Biochemist: What is the target, and where does the antibody sit on it?

Structural biologist: It is a DUF6455 domain-containing protein from Hyphomicrobiales, possibly just one domain of it. The modelled site is mostly helical and includes the N-terminal loop. Every structure here is a prediction, and every outcome is computed from those structures rather than measured.

Biochemist: These are the starting sequences, numbered sequentially along each chain.

Target: MRIPDIFQRMTWRADLMEAMIRKLGLSGQIRHLRDTAQVMGNAAHRCLNCEQPDACQEWLARENSPRHPPGYCRNREFFERIIAETEADTRVSSSS

Antibody Fv: VH: EVQLQQSGTVLARPGASVKMSCEASGYTFTRPWYHWLKKRPGQGLEWIGTIFELILKESYNQRFKGKAKLTAVTSTSTAYMELSSLTNEDSAVYYCTRQYISLLLQREETYWGQGTTLTVSS VL: DIQMTQTTSSLSASLGDRVTISCRASQDVEDWLTWYQQKPDGTVKLLIYYISRLYSGVPSRFSGSGSGTDYSLTISNLEQEDVANYFCQQLYSTPFTFGGGTKLEIK

The two are predicted to dock like this:
């Protein structure tokens, strides 16, 4: 599918962000963030400025249950922080 | 399910400004676009412009640049359109739509408001 | 600007009929063609997106087809509830333009 207009390209890039969130299994954790609107706005701006959207789309198509985002992802630090918090919460819940 | 409620009928004089609202109820994770449309009798729908709620980015039809100003407040899920320097040509029904289209996720969600009637008369 | 043309402004048919509503674009809009239904009470619903994809909850008697500049909405086994105005929209390029609509009546 070609994405011919800047408007549709912005939608496509925001979709890649959403698809990455789902692929990494982070939807629940992100839903419960404080200031979700600002955090997601910042993440969207990083995706809108991404130089590798085609690679991202191909990665999303081929990966089944990745534990981490691809190295080129502009939101890598954001996603890794949430992944780490999720893993820490899982360990703590069984020891109390 | 999303419902869109638009503000009520407006009667205005030439030269005035009006600000209409479009409030969405219901929650989704989708990243919607709010579109504003103009409908005059005997004419098809015209796209006025769009605001992308996620980053509050606007895009306008050239015919409406300087006429329309789009804003949104994400905390209340409300989009606004201000029309300035009103003339008789601005008399119309104005629709707000909330739309999300994703090729990647193979999804579309499109919701229409009920319309706001604006009458400009001297 | 991409012009969207629905040359048939009204159409009358009988219950159980198959009807086809046409939409022509002034240039190729690729897959960015959408169909809407506006009921007599004014409510508008999405029927079909990406030319032929049926929106969730829309009866399977609705279908879409087309390519390039010529697109069609087909309603098979026409029912009384299908009395409505049907219009297309392209989402390929701004301004996002609409067809003028085709009003469907049951005789």
């Amino acid at each position: 599918m070609r994405i011919p207009d800047i408007f549709q390209r912005m939608t496509w890039r925001a979709d890649l962000m959403e698809a990455m969130i789902r692929k990494l299994g982070l939807s629940g954790q992100i839903r419960h963030l404080r200031d979700t609107a600002q955090v997601m706005g910042n993440a969207a701006h990083r995706c809108l400025n991404c130089e590798q959207p085609d690679a991202c789309q191909e990665w999303l198509a081929r990966e089944n249950s990745p534990r981490h985002p691809p190295g080129y992802c502009r939101n890598r630090e954001f996603f890794e922080r949430i992944i780490a918090e999720t893993e820490a919460d899982t360990r703590v819940s069984s020891s109390s | 399910e999303v419902q869109l409620q638009q503000s009520g009928t407006v009667l205005a004089r030439p030269g005035a400004s009006v600000k209409m609202s479009c409030e969405a109820s219901g929650y989704t994770f989708t990243r919607p676009w709010y579109h504003w449309l103009k409908k005059r009798p005997g004419q098809g729908l015209e796209w006025i412009g769009t605001i992308f709620e996620l980053i509050l980015k606007e895009s306008y039809n050239q015919r409406f640049k300087g006429k329309a100003k789009l804003t949104a407040v994400t905390s209340t899920s409300t989009a606004y359109m201000e029309l300035s320097s009103l003339t008789n040509e601005d008399s119309a029904v104005y629709y707000c739509t909330r739309q999300y289209i994703s090729l990647l996720l193979q999804r579309e969600e499109t919701y229409w408001g009920q319309g706001t009637t604006l009458t400009v008369s001297s | 600007d991409i012009q969207m043309t629905q040359t048939t402004s009204s159409l009358s048919a009988s219950l159980g009929d198959r009807v086809t509503i046409s939409c022509r674009a002034s240039q190729d809009v690729e897959d960015w063609l959408t169909w809407y239904q506006q009921k007599p009470d004014g409510t508008v619903k999405l029927l079909i997106y990406y030319i032929s994809r049926l929106y969730s909850g829309v009866p399977s008697r609705f279908s879409g087809s087309g390519s390039g500049t010529d697109y069609s909405l087909t309603i098979s086994n026409l029912e009384q509830e299908d009395v409505a105005n049907y219009f297309c929209q392209q989402l390929y390029s701004t301004p996002f333009t609409f067809g003028g609509g085709t009003k469907l009546e049951i005789k």

What happens with heavy-chain His35Met + Ser102Val?

Structural biologist: That mutant scores below the starting design, which remains the running best. His35 has no steady target contact, while Ser102 in CDR-H3 hydrogen-bonds to target Asp15. Valine cannot make that bond, but the mutant has no reliable placement, and either mutation could be responsible.

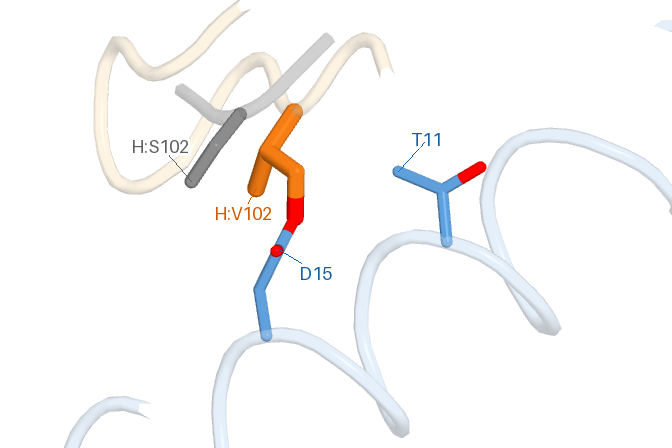
Heavy-chain Ser102Val near target Thr11 and Asp15, with the old side chain gray, the new one orange and target residues blue. Only one of the repeated predictions is pictured each time, with dashes for its possible hydrogen bonds; the text counts only contacts that most of the models share.

Biochemist: And heavy-chain Trp33Phe?

Structural biologist: It scores far above the start and becomes the running best. In CDR-H1, tryptophan touches target Phe7, Met10 and Thr11 and hydrogen-bonds to Thr11. Phenylalanine keeps only Phe7, but heavy-chain Ile55 gains target Ala44, and heavy-chain Leu104 trades target Leu16 for Trp12. The smaller ring may let the neighboring loops settle better.

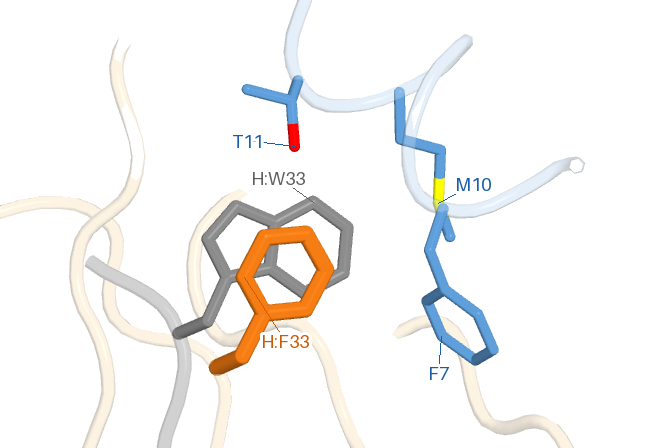
Heavy-chain Trp33Phe with target Phe7, Met10 and Thr11.

Biochemist: What about heavy-chain Ile55Val + light-chain Phe96Tyr?

Structural biologist: The pair scores above the running best, and both mutations carry forward. Val55 in CDR-H2 gives up target Met10 and Gly41, keeps Ala44 and His45, and adds Leu48 and a backbone hydrogen bond to His45. Tyr96 in CDR-L3 stays against target Phe7, and its added hydroxyl suits a new hydrogen bond to Asp5. The heavy chain also gains hydrogen bonds to target Thr11. The credit cannot be divided.

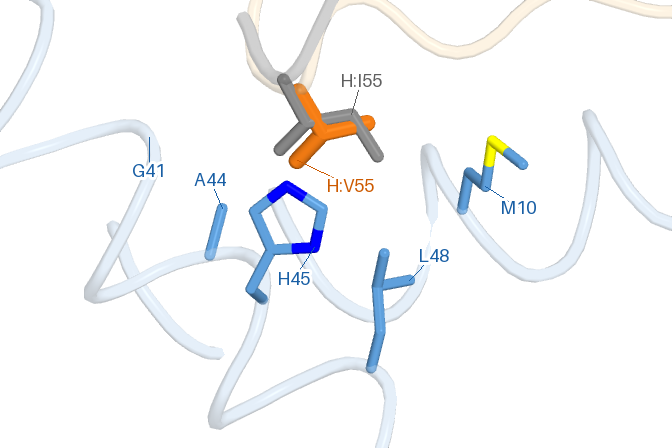
Heavy-chain Ile55Val with target Met10, Gly41, Ala44, His45 and Leu48.

Biochemist: How does heavy-chain Ile101Tyr + Ser102Asp + light-chain Leu91Arg fare?

Structural biologist: It scores below the running best. The pose shifts: Tyr101 loses isoleucine's hold on target Thr11 and only grazes Asp15, while Asp102 swaps the Asp15 hydrogen bond for a salt bridge to target Arg22. Arg91 keeps the backbone bond to target Gln8. Ring bulk or repulsion between the aspartates might drive the shift.

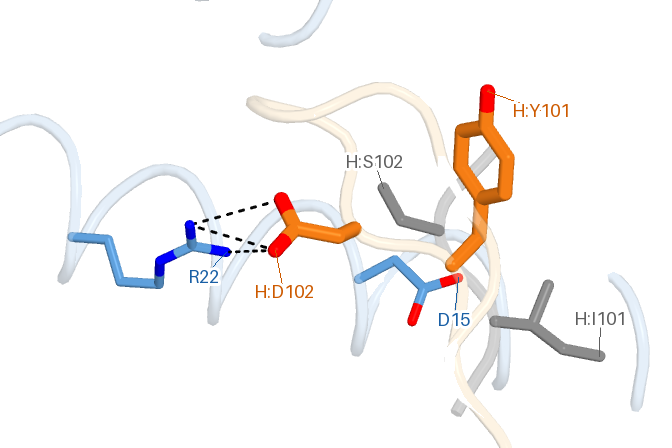
Heavy-chain Ile101Tyr + Ser102Asp with target Asp15 and Arg22, the old binder laid onto the new pose.

Biochemist: In CDR-H2, what does heavy-chain Phe52Asn + Ser59Ile do?

Structural biologist: The mutant scores far below the running best, with no dependable binding arrangement predicted. Phe52 normally rests against target Met10, and Ser59 against Phe7. Asparagine may cover methionine poorly, or isoleucine may crowd the target's ring.

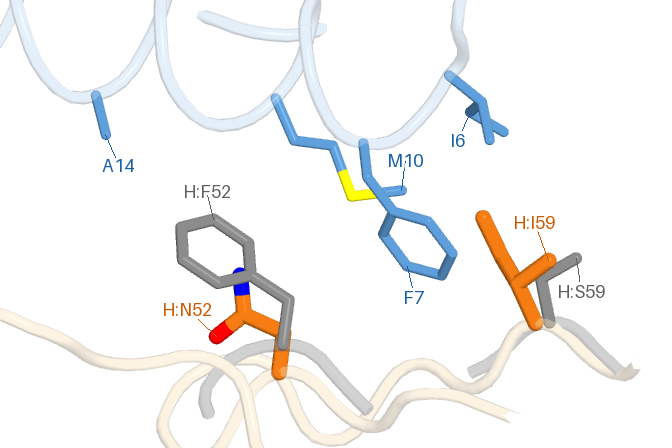
Heavy-chain Phe52Asn + Ser59Ile laid onto the earlier pose, with target Ile6, Phe7, Met10 and Ala14.

Biochemist: And heavy-chain Leu104Gly + light-chain Tyr96Phe?

Structural biologist: These score far below the running best, and the placement becomes uncertain. Leu104 lies against target Asp15 and Leu16, with a backbone bond to Asp15; glycine removes the side chain and may loosen CDR-H3. Phe96 cannot make tyrosine's bond to target Asp5, though earlier designs dock with it, which casts suspicion on the glycine.

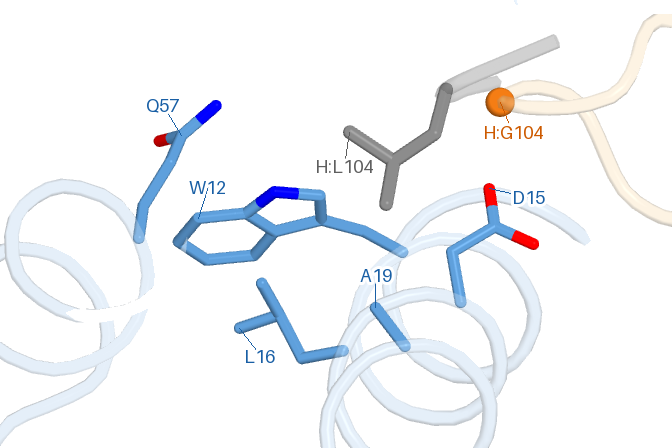
Heavy-chain Leu104Gly with target Trp12, Asp15, Leu16, Ala19 and Gln57.

Biochemist: What comes of heavy-chain Lys57Ile + Ile101Gln + light-chain Trp32Phe?

Structural biologist: Together they score above the running best, and all three are kept. Ile57 retains lysine's contact with target Met10 and adds His45, plausibly a better match for an uncharged branched side chain. Gln101 still touches target Thr11, with a side-chain hydrogen bond replacing the backbone one. Phe32 in CDR-L1 keeps target Gln8 and adds Pro4. No single mutation can claim the gain.

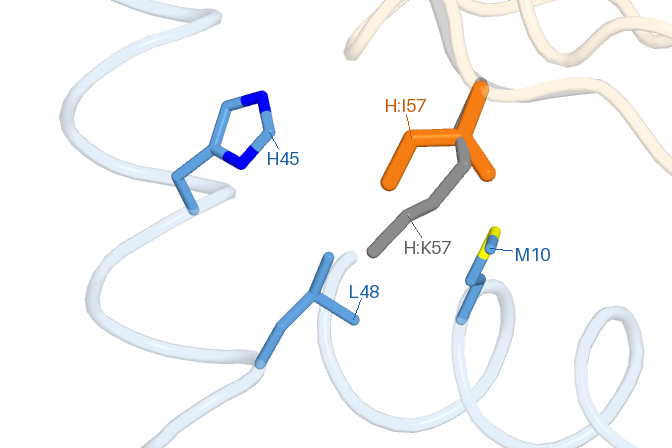
Heavy-chain Lys57Ile with target Met10, His45 and Leu48.

Biochemist: Suppose we take light-chain Phe32Met.

Structural biologist: It scores about level with the running best, so phenylalanine stays. Methionine loses target Pro4 but holds Gln8, suggesting that a sizable nonpolar side chain serves here without being aromatic.

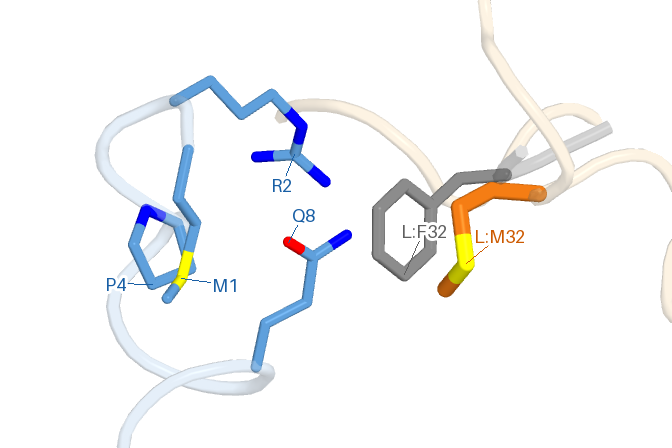
Light-chain Phe32Met with target Met1, Arg2, Pro4 and Gln8.

Biochemist: How about heavy-chain Leu104Asp + light-chain Glu30Met + Tyr96Glu?

Structural biologist: That combination scores far below the running best and finds no convincing fit. Leu104 lies against target Trp12 and Asp15, and Tyr96 against Asp5 and Phe7, so each new carboxylate would replace a bulky side chain next to a target aspartate. Repulsion and lost packing are both plausible. Glu30 only brushes target Arg2.

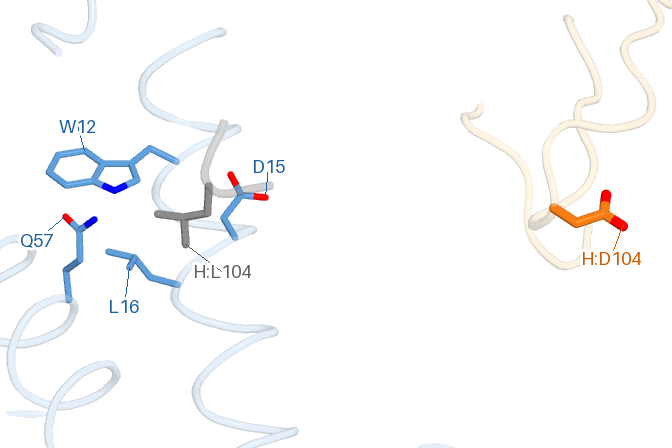
Heavy-chain Leu104Asp laid onto the earlier pose, with target Trp12, Asp15, Leu16 and Gln57.

Biochemist: And light-chain Leu91Asn?

Structural biologist: The score is essentially unchanged, and leucine stays. This CDR-L3 position hydrogen-bonds to target Gln8 through its backbone, which asparagine supplies just as leucine and arginine do.

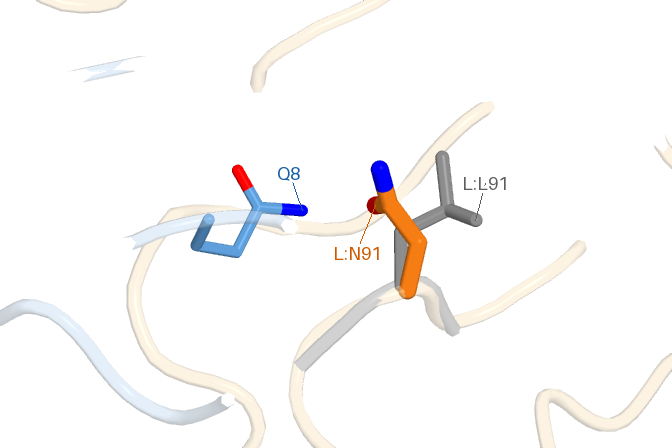
Light-chain Leu91Asn with target Gln8.

Biochemist: What of heavy-chain Phe33Asp + Leu104Ala + light-chain Tyr92Lys?

Structural biologist: The mutant scores far below the running best, and its position on the target is unresolved. Phe33 meets target Phe7, Leu104 meets Trp12 and Asp15, and Tyr92 meets Pro4. Charged or short replacements probably cover these surfaces poorly, though their effects cannot be separated.

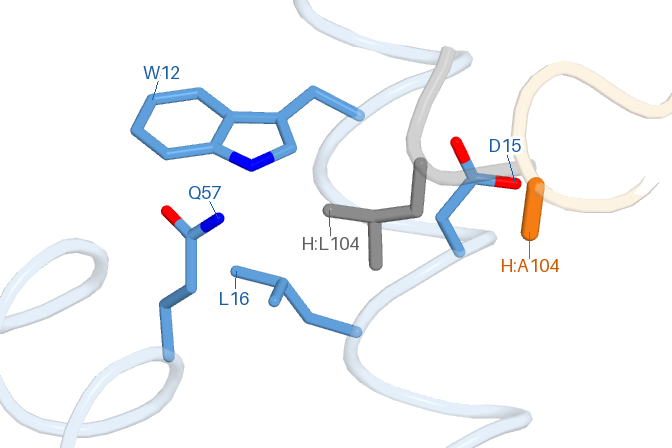
Heavy-chain Leu104Ala laid onto the earlier pose, with target Trp12, Asp15, Leu16 and Gln57.

Biochemist: What does heavy-chain Ser102Arg do?

Structural biologist: It scores below the running best. Serine's hydrogen bond to target Asp15 gives way to a salt bridge with Glu18, but arginine also comes close to the positive target Arg22. Heavy-chain Trp47 loses target Phe7 too. A small hydroxyl seems to suit this mix of charges better than the valine, aspartate or arginine tried.

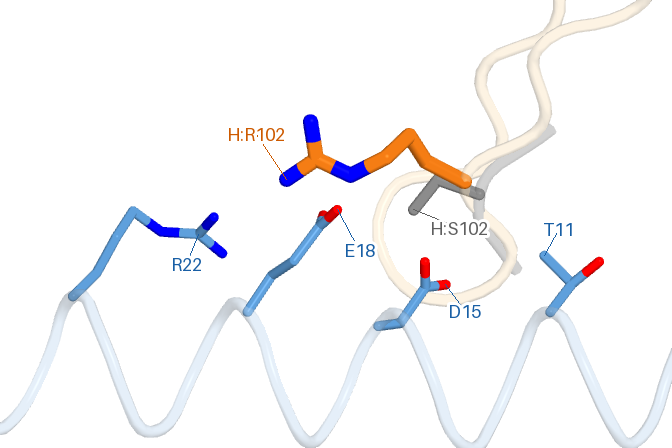
Heavy-chain Ser102Arg with target Thr11, Asp15, Glu18 and Arg22.

Biochemist: And heavy-chain Ile57Glu?

Structural biologist: This one scores far below the running best. Glutamate still touches target Met10 and His45, but heavy-chain Val55 loses its backbone bond to His45, and heavy-chain Leu103 leaves target Thr11 and Trp12. A carboxylate may be costly to bury beside methionine, whereas the original lysine can offer a longer nonpolar stem.

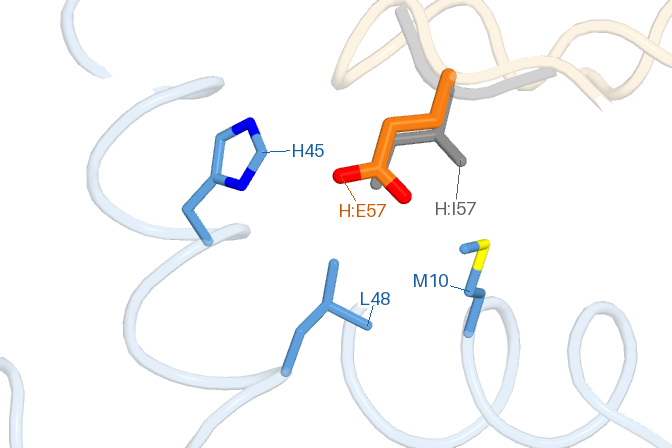
Heavy-chain Ile57Glu with target Met10, His45 and Leu48.

Biochemist: How does heavy-chain Val55Asn + Ile57Gly compare?

Structural biologist: It scores far below the running best, without a trustworthy docked structure. Valine and isoleucine together cover target Met10, Ala44, His45 and Leu48. A polar amide and a missing side chain would probably leave that largely hydrophobic patch poorly matched.

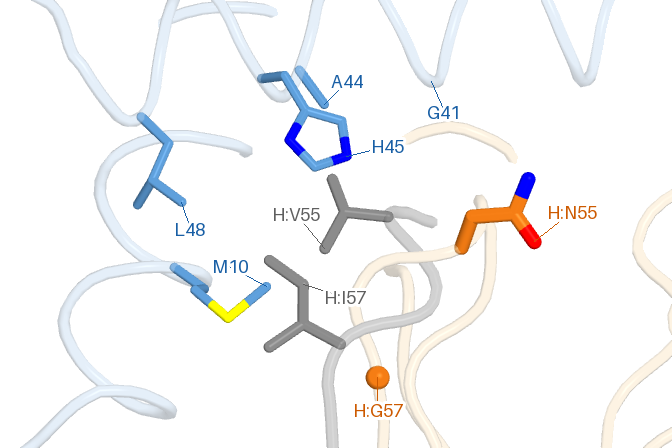
Heavy-chain Val55Asn + Ile57Gly with target Met10, Gly41, Ala44, His45 and Leu48.

Biochemist: In CDR-H1, what about heavy-chain Arg31Asp?

Structural biologist: That mutation scores far below the running best. Arginine lies against target Ala14 and forms salt bridges with Asp15 and Glu18; aspartate makes no lasting contact. Heavy-chain Thr30 and Tyr100 pick up those target acids, but CDR-H2 loosens its hold on target His45. The acidic patch appears to need a positive partner here.

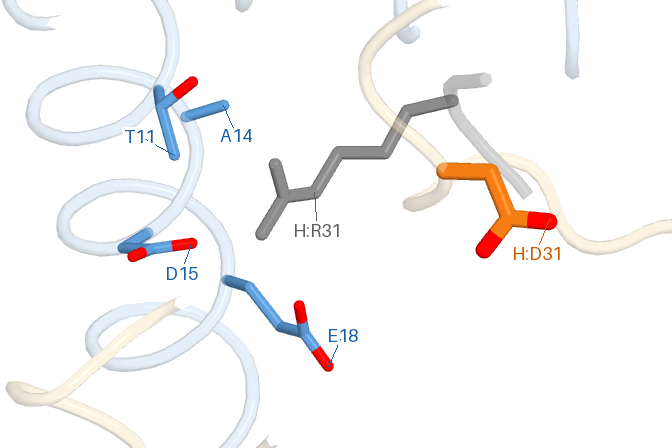
Heavy-chain Arg31Asp with target Thr11, Ala14, Asp15 and Glu18.

Biochemist: And heavy-chain Ser59Asp + light-chain Asp31Arg?

Structural biologist: The pair scores on a par with the running best and is not adopted. Asp59 touches target Phe7 as serine does, and light-chain position 31 has no steady contact with either side chain, which may explain the tolerance.

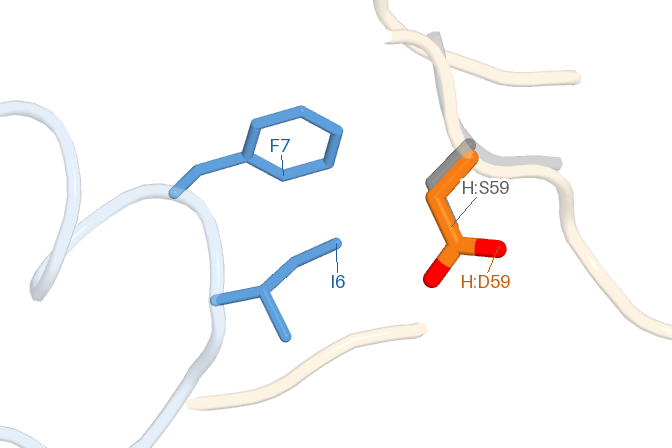
Heavy-chain Ser59Asp with target Ile6 and Phe7.

Biochemist: What happens with light-chain Tyr92Thr?

Structural biologist: It scores much the same as the running best, so tyrosine stays. Threonine gives up target Pro4 but touches Arg2 and makes backbone hydrogen bonds to Arg2 and Gln8, apparently an even trade.

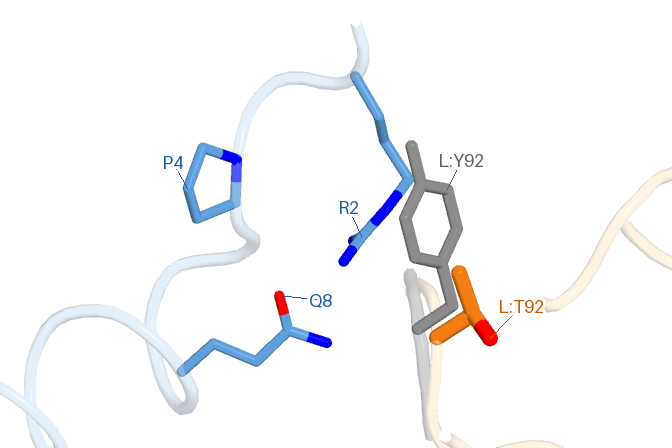
Light-chain Tyr92Thr with target Arg2, Pro4 and Gln8.

Biochemist: And light-chain Phe32Asp?

Structural biologist: The mutant scores below the running best. Aspartate touches target Arg2 instead of Pro4 and Gln8, while light-chain Leu91 loses its bond to Gln8, and heavy-chain Trp47 and light-chain Thr94 lose target Phe7. Tryptophan, phenylalanine and methionine all reach Gln8, so nonpolar bulk probably steadies this edge.

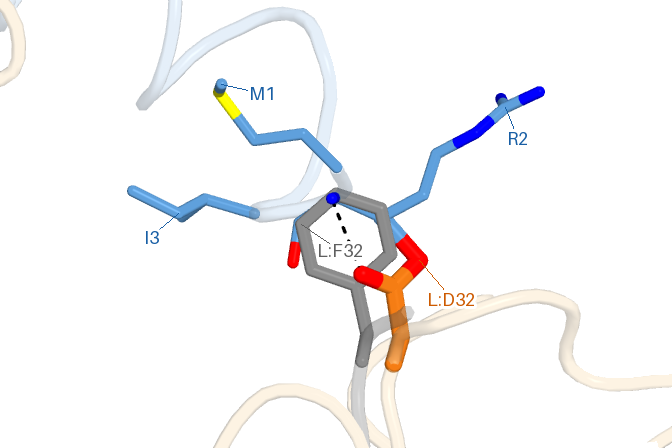
Light-chain Phe32Asp with target Met1, Arg2 and Ile3, the old binder laid onto the new pose.

Biochemist: Which design is best overall?

Structural biologist: The one carrying heavy-chain Trp33Phe + Ile55Val + Lys57Ile + Ile101Gln and light-chain Trp32Phe + Phe96Tyr. It scores far above the start, with a confidently predicted interface.

Final design: VH: EVQLQQSGTVLARPGASVKMSCEASGYTFTRPFYHWLKKRPGQGLEWIGTIFELVLIESYNQRFKGKAKLTAVTSTSTAYMELSSLTNEDSAVYYCTRQYQSLLLQREETYWGQGTTLTVSS VL: DIQMTQTTSSLSASLGDRVTISCRASQDVEDFLTWYQQKPDGTVKLLIYYISRLYSGVPSRFSGSGSGTDYSLTISNLEQEDVANYFCQQLYSTPYTFGGGTKLEIK

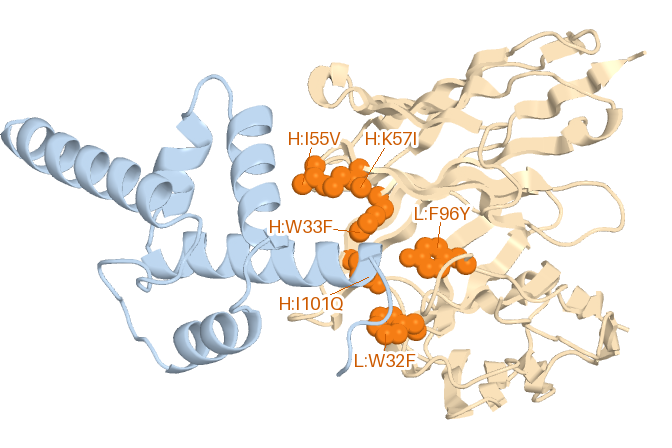
The whole final complex, target pale blue and binder pale orange, with side chains that differ from the start as orange spheres.

Biochemist: So what does this target want from a binder?

Structural biologist: The predictions favor aromatic and aliphatic cover for its hydrophobic surfaces. Heavy-chain Phe33, preferred over tryptophan, and light-chain Tyr96 meet target Phe7, with the tyrosine also bonding to Asp5. Heavy-chain Phe52, Val55 and Ile57 cover target Met10, Ala44, His45 and Leu48. Heavy-chain Leu104 meets target Trp12, and its replacements all score far lower, though always alongside other mutations. Light-chain position 32 suits phenylalanine or methionine against target Gln8.

On the polar side, they favor heavy-chain Arg31 facing target Asp15 and Glu18, a small Ser102 bonding to Asp15, and Gln101 at Thr11. Light-chain positions 91 and 92 allow some variety. The predictions argue against acids at heavy-chain 31 and 57 or light-chain 32, charge at heavy-chain 102, and stripping nonpolar side chains from the heavy-chain loops.